# Supplementary Note: Sequence Changes in a Nanobody Directed at a FeoA Family Protein

Target, a FeoA family protein from Methanoplanus: MNSYLICELKRGDKGRVTEVKKYTEELGSMGISPGSHFKVLTKDPESGPVKLLVDKGRSRVLIKKEIAENVLVIKD

Starting binder, a nanobody: QVQLQESGGGLVQAGGSLRLSCAASGSILPISNAGWYRQAPGKQRELVAAIRSDGSTNYANSVKGRFTISRDNAANTVYLQMNSLKPEDTAVYYCNVEFSFGDLAVFSYWGQGTQVTVSS

Here is the predicted structure of the unmutated complex.
């Protein structure tokens, strides 16, 4: 399976988090940790923030580039 | 894991009062903004009241003077005190809570909704 950064994904992509390189405790408490499922809801095509569905579908999170560059995933 | 528990809805006579609660658990991040929204059948969801991290509030014109939003940060709970209720206030009420991680992320959770029915 290929590993991706969240910032490399497109609207509609889903998968699982494999690694969180920064802010591990804060993101993990909110449903972004290794093994967590996600779905990309929107992405600004010019490197804007990414909106995800996380926490088993309970949270919509808008993350900026700093976070999106530090979360590794595999796609379903 | 974060959970929201809404309570306080039900059936009430016109002129009566209800207090809605939305209790958040499971987050290590602070609540930044919160609000109550409502949706009547056949209508779009509309903002009723909002409270920001600095404590400032905003109300829909239709509820000013009758409704009060508040929060208890120690309990991670947001309230809507609804006084002088009218049949027009009948709707499903939803809480929305945002948890902020600095300026890097905002996590938004919606409650499942609680029915408020005001009989004439």
């Amino acid at each position: 399976m290929n590993s991706y950064l969240i910032c490399e994904l497109k609207r509609g992509d889903k998968g699982r988090v494999t690694e969180v390189k920064k802010y591990t405790e804060e993101l993990g408490s909110m449903g972004i940790s290794p093994g967590s499922h996600f779905k990309v809801l929107t992405k600004d095509p010019e490197s804007g923030p990414v909106k995800l569905l996380v926490d088993k579908g309970r949270s919509r999170v808008l993350i900026k580039k700093e976070i999106a560059e530090n979360v590794l995933v595999i796609k379903d | 894991q974060v959970q929201l528990q809404e309570s306080g809805g039900g059936l009430v006579q016109a002129g009566g009062s209800l207090r809605l609660s939305c209790a958040a658990s499971g987050s290590i991040l602070p609540i930044s903004n919160a609000g109550w929204y409502r949706q009547a059948p056949g209508k779009q969801r509309e903002l009723v009241a909002a409270i920001r991290s600095d404590g400032s509030t905003n109300y829909a014109n239709s509820v000013k003077g009758r409704f009060t939003i508040s929060r208890d940060n120690a309990a991670n709970t947001v309230y809507l005190q609804m006084n002088s209720l009218k049949p027009e206030d009948t709707a499903v009420y939803y809480c929305n809570v945002e948890f902020s991680f600095g300026d890097l992320a905002v996590f938004s959770y919606w409650g499942q909704g609680t029915q408020v029915t005001v009989s004439s």

Residues are numbered sequentially along each chain as shown. Every structure, contact and binding outcome below was computed; none was measured in the laboratory.

The target site combines a helical stretch (E25 to M30), a strand (R58 to I63) and a short helical segment containing E66 and I67, with Y23, G31, D55 and K64 in the loops between. Its surface is mixed: M30, L27, I63 and I67 offer apolar contact, while E25, E26, D55, R58 and K64 carry charge.

In the starting design, the binder's CDR3 runs beside the target strand. Binder residues L104, V106 and S108 form backbone-to-backbone hydrogen bonds with target K64, L62 and R60. Around them, binder F101 and L104 reach Y23 and I67, A105 sits against I63, F107 covers M30, I32 and V61, and Y109 hydrogen-bonds to D55. From CDR1, I28 and L29 meet the helix at E25, E26, S29 and M30. Each design below modifies the current lead, which at first is this starting binder.

## 1. A to R at position 105, F to Y at position 107

Predicted engagement of the target by the variant with A to R at position 105 and F to Y at position 107 wanes sharply. The starting design stays the current lead. Before the swaps, A105 rests on target I63 and F107 on M30, I32 and V61. Afterwards the model finds no bound arrangement it can trust, so the new contacts cannot be read. One likely factor is R105, which puts a long, charged side chain where a small apolar one faced I63.

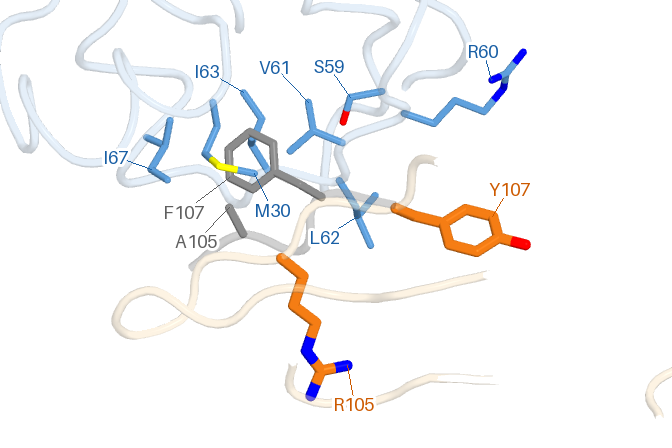
Swaps F107Y and A105R laid onto the earlier design's pose, with the old side chains gray, the new ones orange and target residues including M30, V61 and I63 blue. In every panel, a dashed line is a polar contact in that particular model; the discussion ignores those that don't recur across predictions.

## 2. L to T at position 29, A to G at position 105

It is through L to T at position 29 and A to G at position 105 that the binder is modified, and its predicted affinity for the target falls steeply. The starting design remains the current lead. L29 had touched target E26 and M30; T29 holds no lasting contact. G105 keeps only a faint touch on L62 and I63. Binder Q1 exchanges its hydrogen bond to R58 for one to D55, and V2 leaves M30. The shorter, more polar T probably covers the helix less well, though the two swaps are not separated.

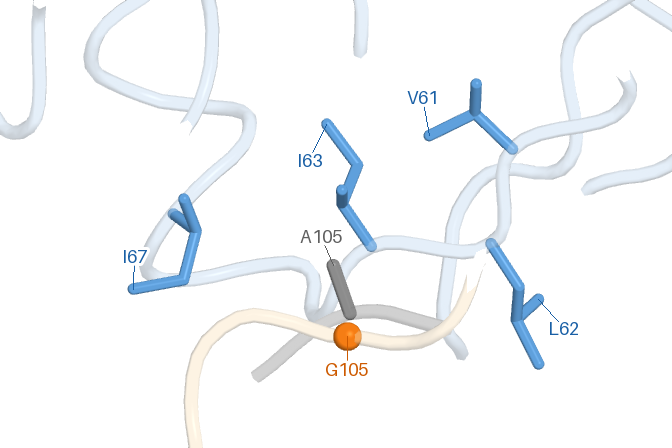
Swap A105G beside target residues V61, L62, I63 and I67.

## 3. L to T at position 104, Y to K at position 109

Introducing L to T at position 104 and Y to K at position 109 is predicted to lower binding to the target. The current lead is unchanged. T104 retains the backbone hydrogen bonding with K64 and the contact with I67, but loses Y23 and E66. K109 gives up M30 and S59 while gaining a salt bridge with D55. The new charge pair does not rescue the design, perhaps because T is smaller and less apolar than the L it replaces beside Y23.

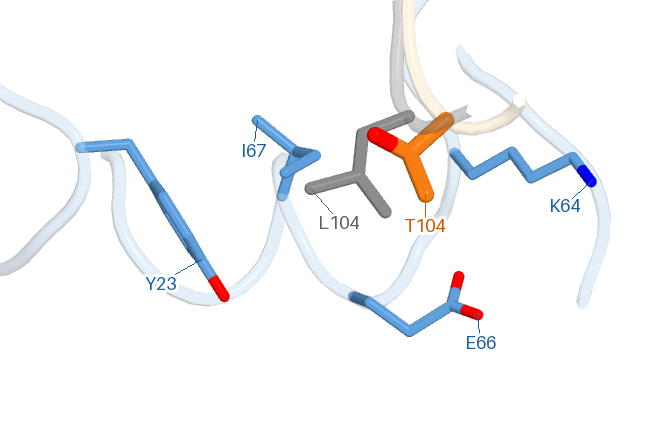
Swap L104T beside target residues Y23, K64, E66 and I67.

## 4. I to L at position 28, F to L at 101, G to L at 102, V to I at 106

Predicted engagement of the target by the variant with I to L at position 28, F to L at position 101, G to L at position 102 and V to I at position 106 intensifies. This design becomes the current lead. L28 still meets E25 and S29 but drops E26. L101 keeps Y23 and E26 and trades I67 for L27. L102 now touches Y23, where G102 had no steady contact, and I106 preserves the backbone pairing with L62. An added apolar side chain at position 102 may help cover Y23, but the four swaps arrive together and none can be credited alone.

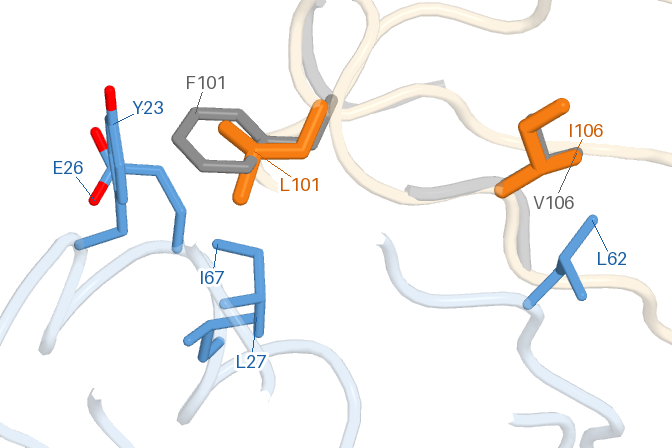
Swaps F101L and V106I beside target residues Y23, E26, L27, L62 and I67.

## 5. F to L at position 107, Y to T at position 109

It is through F to L at position 107 and Y to T at position 109 that the binder is modified, and its predicted affinity for the target rises. The modified binder is the new current lead. On paper it gives up contact: L107 keeps M30 but loses L27, I32 and V61, and T109 replaces the reach of Y109 across M30, D55 and R58 with a hydrogen bond and close contact at S59. Elsewhere, Q1 gains G31 and a hydrogen bond to D55, and V2 pairs backbone to backbone with S29. T109 is small and polar, which may suit S59; the contacts do not explain why L107 would be preferred to F107.

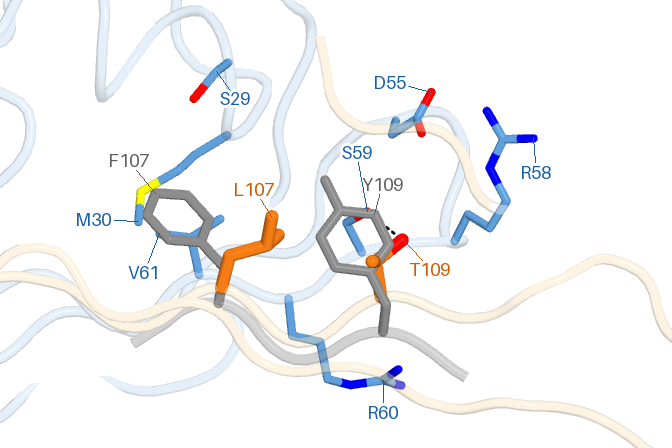
Swaps F107L and Y109T beside target residues including M30, D55, R58 and S59.

## 6. L to I at position 101, L to F at position 107

Introducing L to I at position 101 and L to F at position 107 is predicted to lower binding to the target. The current lead stands. I101 keeps Y23, E26 and L27 and adds M30, while F107 adds S59 and V61 to its contact with M30. Yet L102 comes away from Y23 and A105 from M30. Losing apolar cover on Y23 may contribute, but the contacts at the swapped positions do not themselves account for the decline.

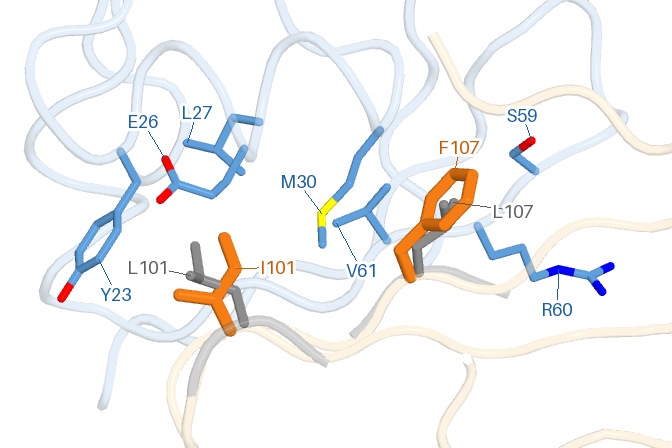
Swaps L101I and L107F beside target residues including Y23, L27, M30 and V61.

## 7. L to V at position 29, F to R at 99, A to I at 105, S to Y at 108

Predicted engagement of the target by the variant with L to V at position 29, F to R at position 99, A to I at position 105 and S to Y at position 108 wanes severely. The current lead is retained. V29 gains firmer contact with E26 and M30, R99 only grazes S29 and M30, and Y108 keeps its backbone pairing with R60. I105 leaves M30 and I63 for L27 and I67, while L101 loses L27 and T109 loses its close contact with S59. The larger side chain at position 105 may be crowding L101, although four simultaneous swaps prevent a firm assignment.

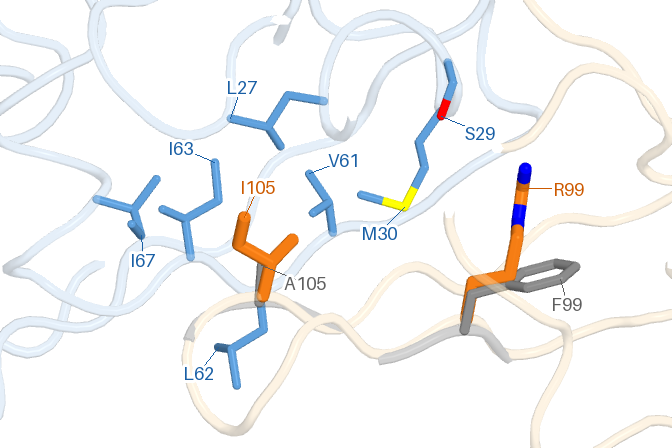
Swaps A105I and F99R beside target residues including L27, M30, I63 and I67.

## 8. S to R at position 27, L to F at 29, D to N at 103, L to G at 107

It is through S to R at position 27, L to F at position 29, D to N at position 103 and L to G at position 107 that the binder is modified, and its predicted affinity for the target falls heavily. The current lead carries on unchanged. R27 forms a salt bridge with E25, F29 contacts E26 and M30, and N103 keeps the backbone hydrogen bond to K64. G107, however, has only weak contact with M30, R60 and V61, and L102 parts from Y23. A plausible cause is that G has no side chain with which to cover M30, but the swaps were not tested singly.

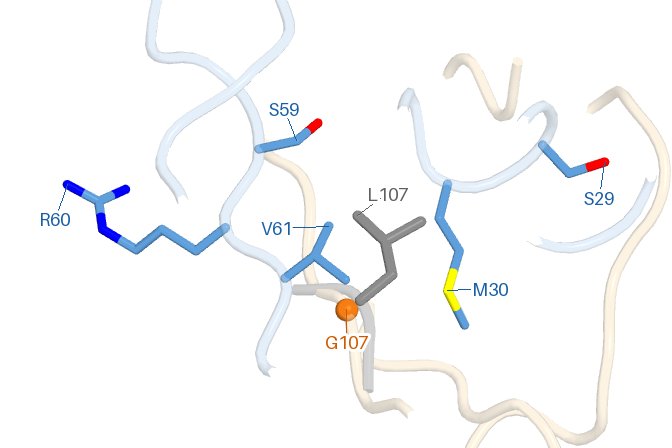
Swap L107G beside target residues S29, M30, S59, R60 and V61.

## 9. A to L at position 105, T to S at position 109

Introducing A to L at position 105 and T to S at position 109 is predicted to lower binding to the target by a wide margin. The current lead does not change. L105 spreads over E26, L27, M30, I63 and I67, whereas A105 touched only M30 and I63. At the same time L101 loses Y23, E26 and L27. S109 keeps the hydrogen bond to S59 but not the close contact. The bulk of L105 may displace L101, so that one residue's gain is another's loss.

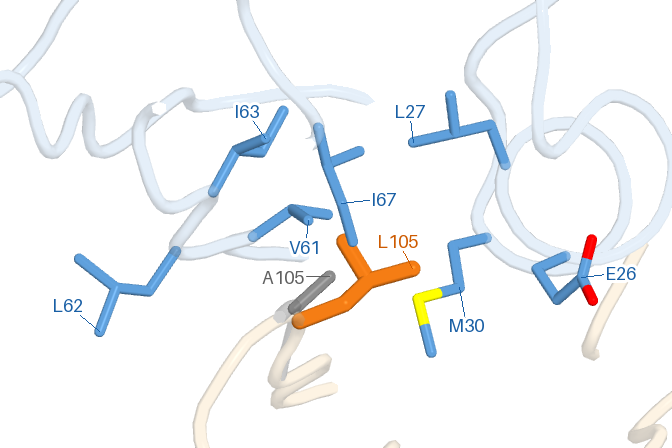
Swap A105L beside target residues including E26, L27, M30, I63 and I67.

## 10. S to V at position 100, T to D at position 109

Predicted engagement of the target by the variant with S to V at position 100 and T to D at position 109 wanes. The current lead is kept. S100 made only slight contact with M30, and V100 makes none that lasts. D109 still hydrogen-bonds to S59 but loses the close contact there, and W110 loses its backbone pairing with R58. D lacks the methyl group of T, which may leave S59 less well covered; the share due to V100 is unknown.

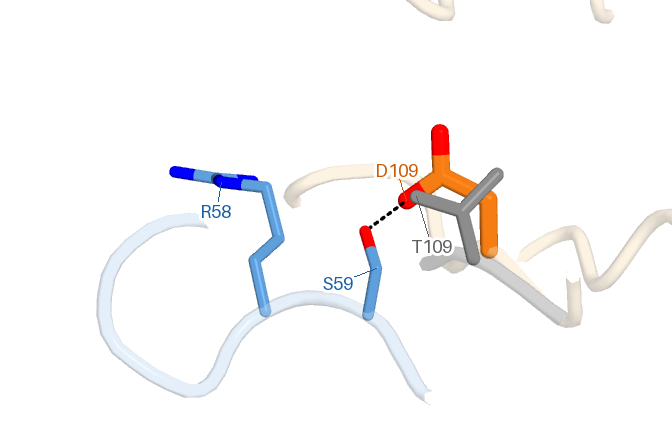
Swap T109D beside target residues R58 and S59.

## 11. G to Y at position 26, D to W at position 103

It is through G to Y at position 26 and D to W at position 103 that the binder is modified, and its predicted affinity for the target holds steady. With no clear gain, the current lead stays in place. Y26 touches S29 as lightly as G26 did. W103 keeps the hydrogen bond from its backbone to K64, and Q1 gains contact with S29. Because the bond at position 103 involves the backbone, it may tolerate a very different side chain.

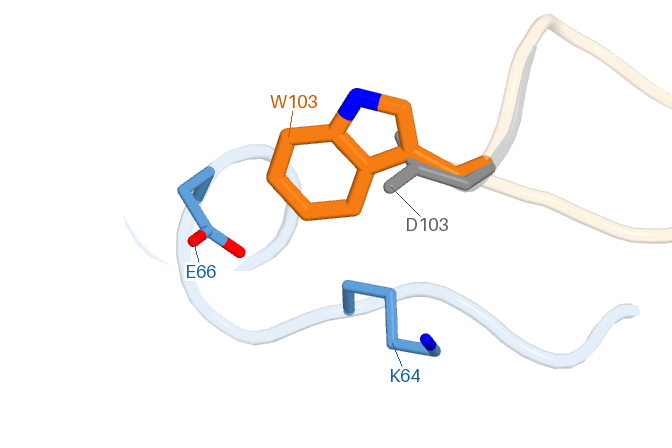
Swap D103W beside target residues K64 and E66.

## 12. L to F at position 29, S to K at position 100

Introducing L to F at position 29 and S to K at position 100 is predicted to raise binding to the target. This design takes over as the current lead. L29 had only brushed M30; F29 settles against both E26 and M30. K100, like S100, has just a marginal contact with M30, and A105 gives up M30 while keeping I63. The larger aromatic F may cover M30 better, but K100 came with it and its contribution is unresolved.

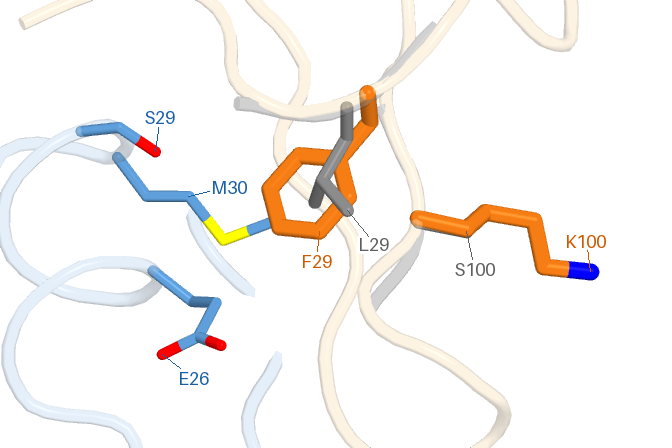
Swaps L29F and S100K beside target residues E26, S29 and M30.

## 13. F to S at position 29, S to P at position 108

Predicted engagement of the target by the variant with F to S at position 29 and S to P at position 108 wanes drastically. The current lead survives. Before the swaps, F29 covers E26 and M30, and S108 pairs backbone to backbone with R60. The model then fails to settle on a reliable bound arrangement, so neither new residue can be assigned contacts. P lacks the backbone N–H of other residues, which may disturb the pairing at R60; losing F29 could matter as well.

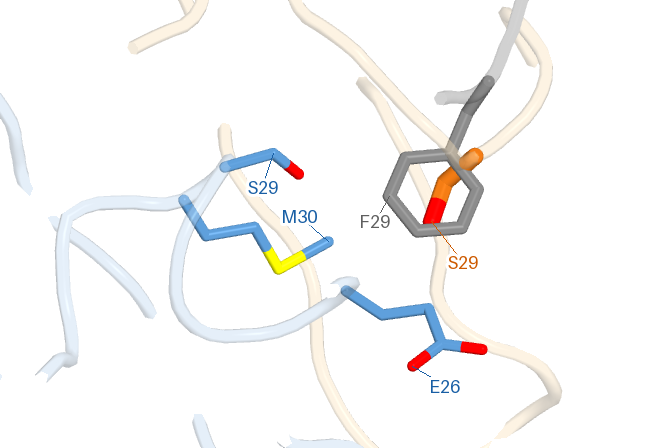
Swap F29S beside target residues E26, S29 and M30.

## 14. D to V at position 103, L to Y at position 104

It is through D to V at position 103 and L to Y at position 104 that the binder is modified, and its predicted affinity for the target falls greatly. The current lead holds its place. V103 maintains the backbone hydrogen bond to K64. Y104 also keeps its backbone pairing with K64 and its contact with I67, but no longer reaches Y23 or E66, and L101 loses Y23 and L27. The bulkier, more polar Y may fit this apolar contact less well than L, with V103 an unresolved partner.

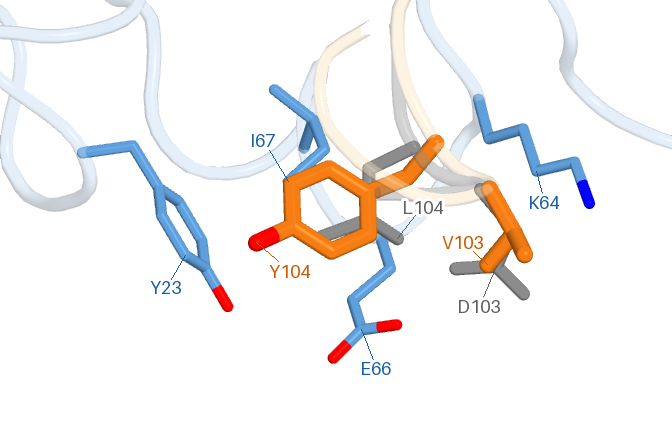
Swaps L104Y and D103V beside target residues Y23, K64, E66 and I67.

## 15. I to D at position 106, T to S at position 109

Introducing I to D at position 106 and T to S at position 109 is predicted to lower binding to the target. The current lead is unaffected. D106 keeps the backbone pairing with L62, and S109 keeps the hydrogen bond to S59 without the close contact. L101 loses L27, and L104 loses E66. A charged side chain is probably a poor neighbor for apolar L62, though S109 may share in the decline.

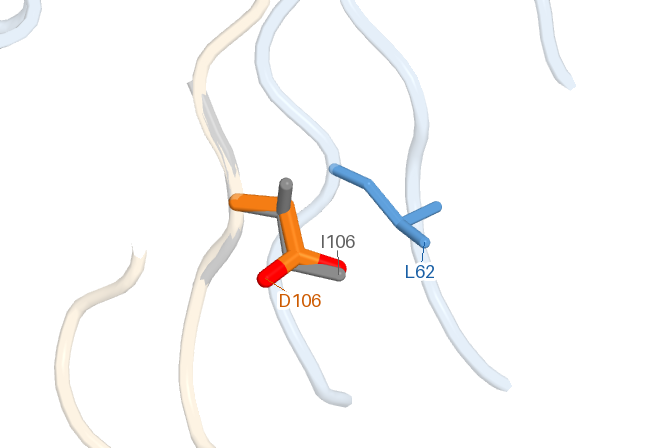
Swap I106D beside target residue L62.

## 16. F to I at position 29, L to F at position 107

Predicted engagement of the target by the variant with F to I at position 29 and L to F at position 107 wanes strongly. The current lead is not replaced. I29 meets the same E26 and M30 as F29, and F107 extends from M30 to L27, I32 and V61. V2 and F99 also gain M30, while L101 loses L27. I lacks the aromatic ring of F, which may matter, but the contacts alone do not explain so large a drop.

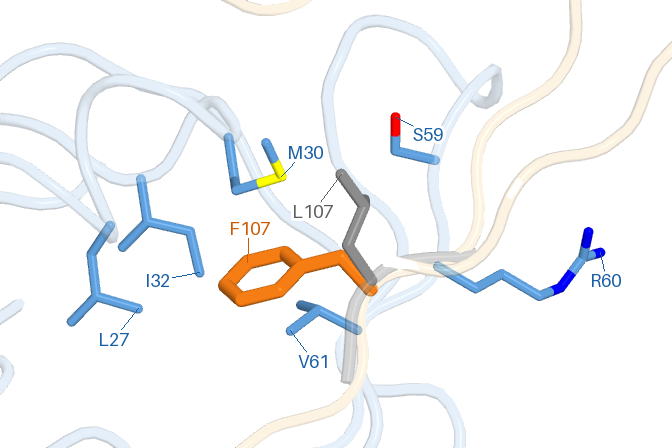
Swap L107F beside target residues including L27, M30, I32 and V61.

## Final design

The best design overall is the one that introduced F29 and K100, built on the two earlier improvements. Its predicted affinity is far above that of the starting binder, and its modelled interface is confident.

Final binder: QVQLQESGGGLVQAGGSLRLSCAASGSLFPISNAGWYRQAPGKQRELVAAIRSDGSTNYANSVKGRFTISRDNAANTVYLQMNSLKPEDTAVYYCNVEFKLLDLAILSTWGQGTQVTVSS

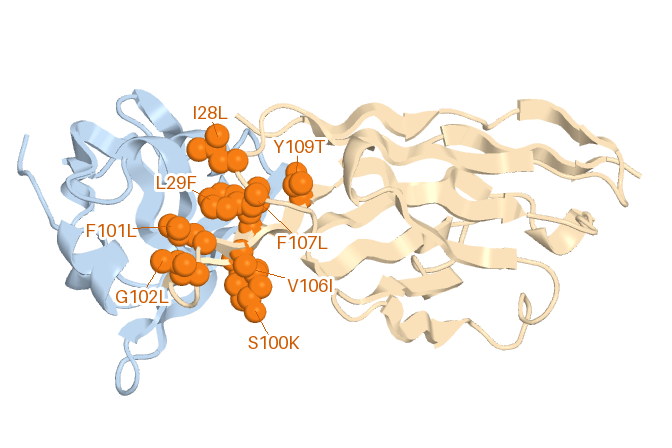
The whole final complex, with the target pale blue, the binder pale orange and the side chains that differ from the start shown as orange spheres.

## What this target wants from a binder

The predictions favor a CDR3 that pairs along the target strand, with binder residues 104, 106 and 108 meeting K64, L62 and R60 through their backbones. That pairing is not sufficient, since several weaker designs keep it. Position 104 favors L, which reaches Y23 and I67; T and Y both accompany losses. Position 106 favors an apolar side chain, with I in the best design and D in a weaker one. At position 108, S is the safe choice, as P and Y appear only in much weaker designs.

Position 105 favors small, apolar A beside I63. G, I, L and R all coincide with large predicted losses, so added contact there is no guarantee of benefit. L at positions 101 and 102 belongs to the best design and serves Y23, though the two were never separated. Position 107 favors L over M30, even though F touches more of the target. Position 109 favors T at S59, while S, D and K occur in weaker designs. Position 103 appears tolerant of its side chain, at least toward W.

On the helix, position 29 favors F against E26 and M30, while T, V, S and I all accompany large losses. F29 also appears in one much weaker design, so it cannot carry the interface alone. Salt bridges to E25 or D55 did not rescue the designs that gained them. The predictions therefore favor well-fitted apolar contacts around Y23 and M30 and a small polar residue at S59, over added bulk or charge. Most swaps were tried in combination, so these preferences remain provisional.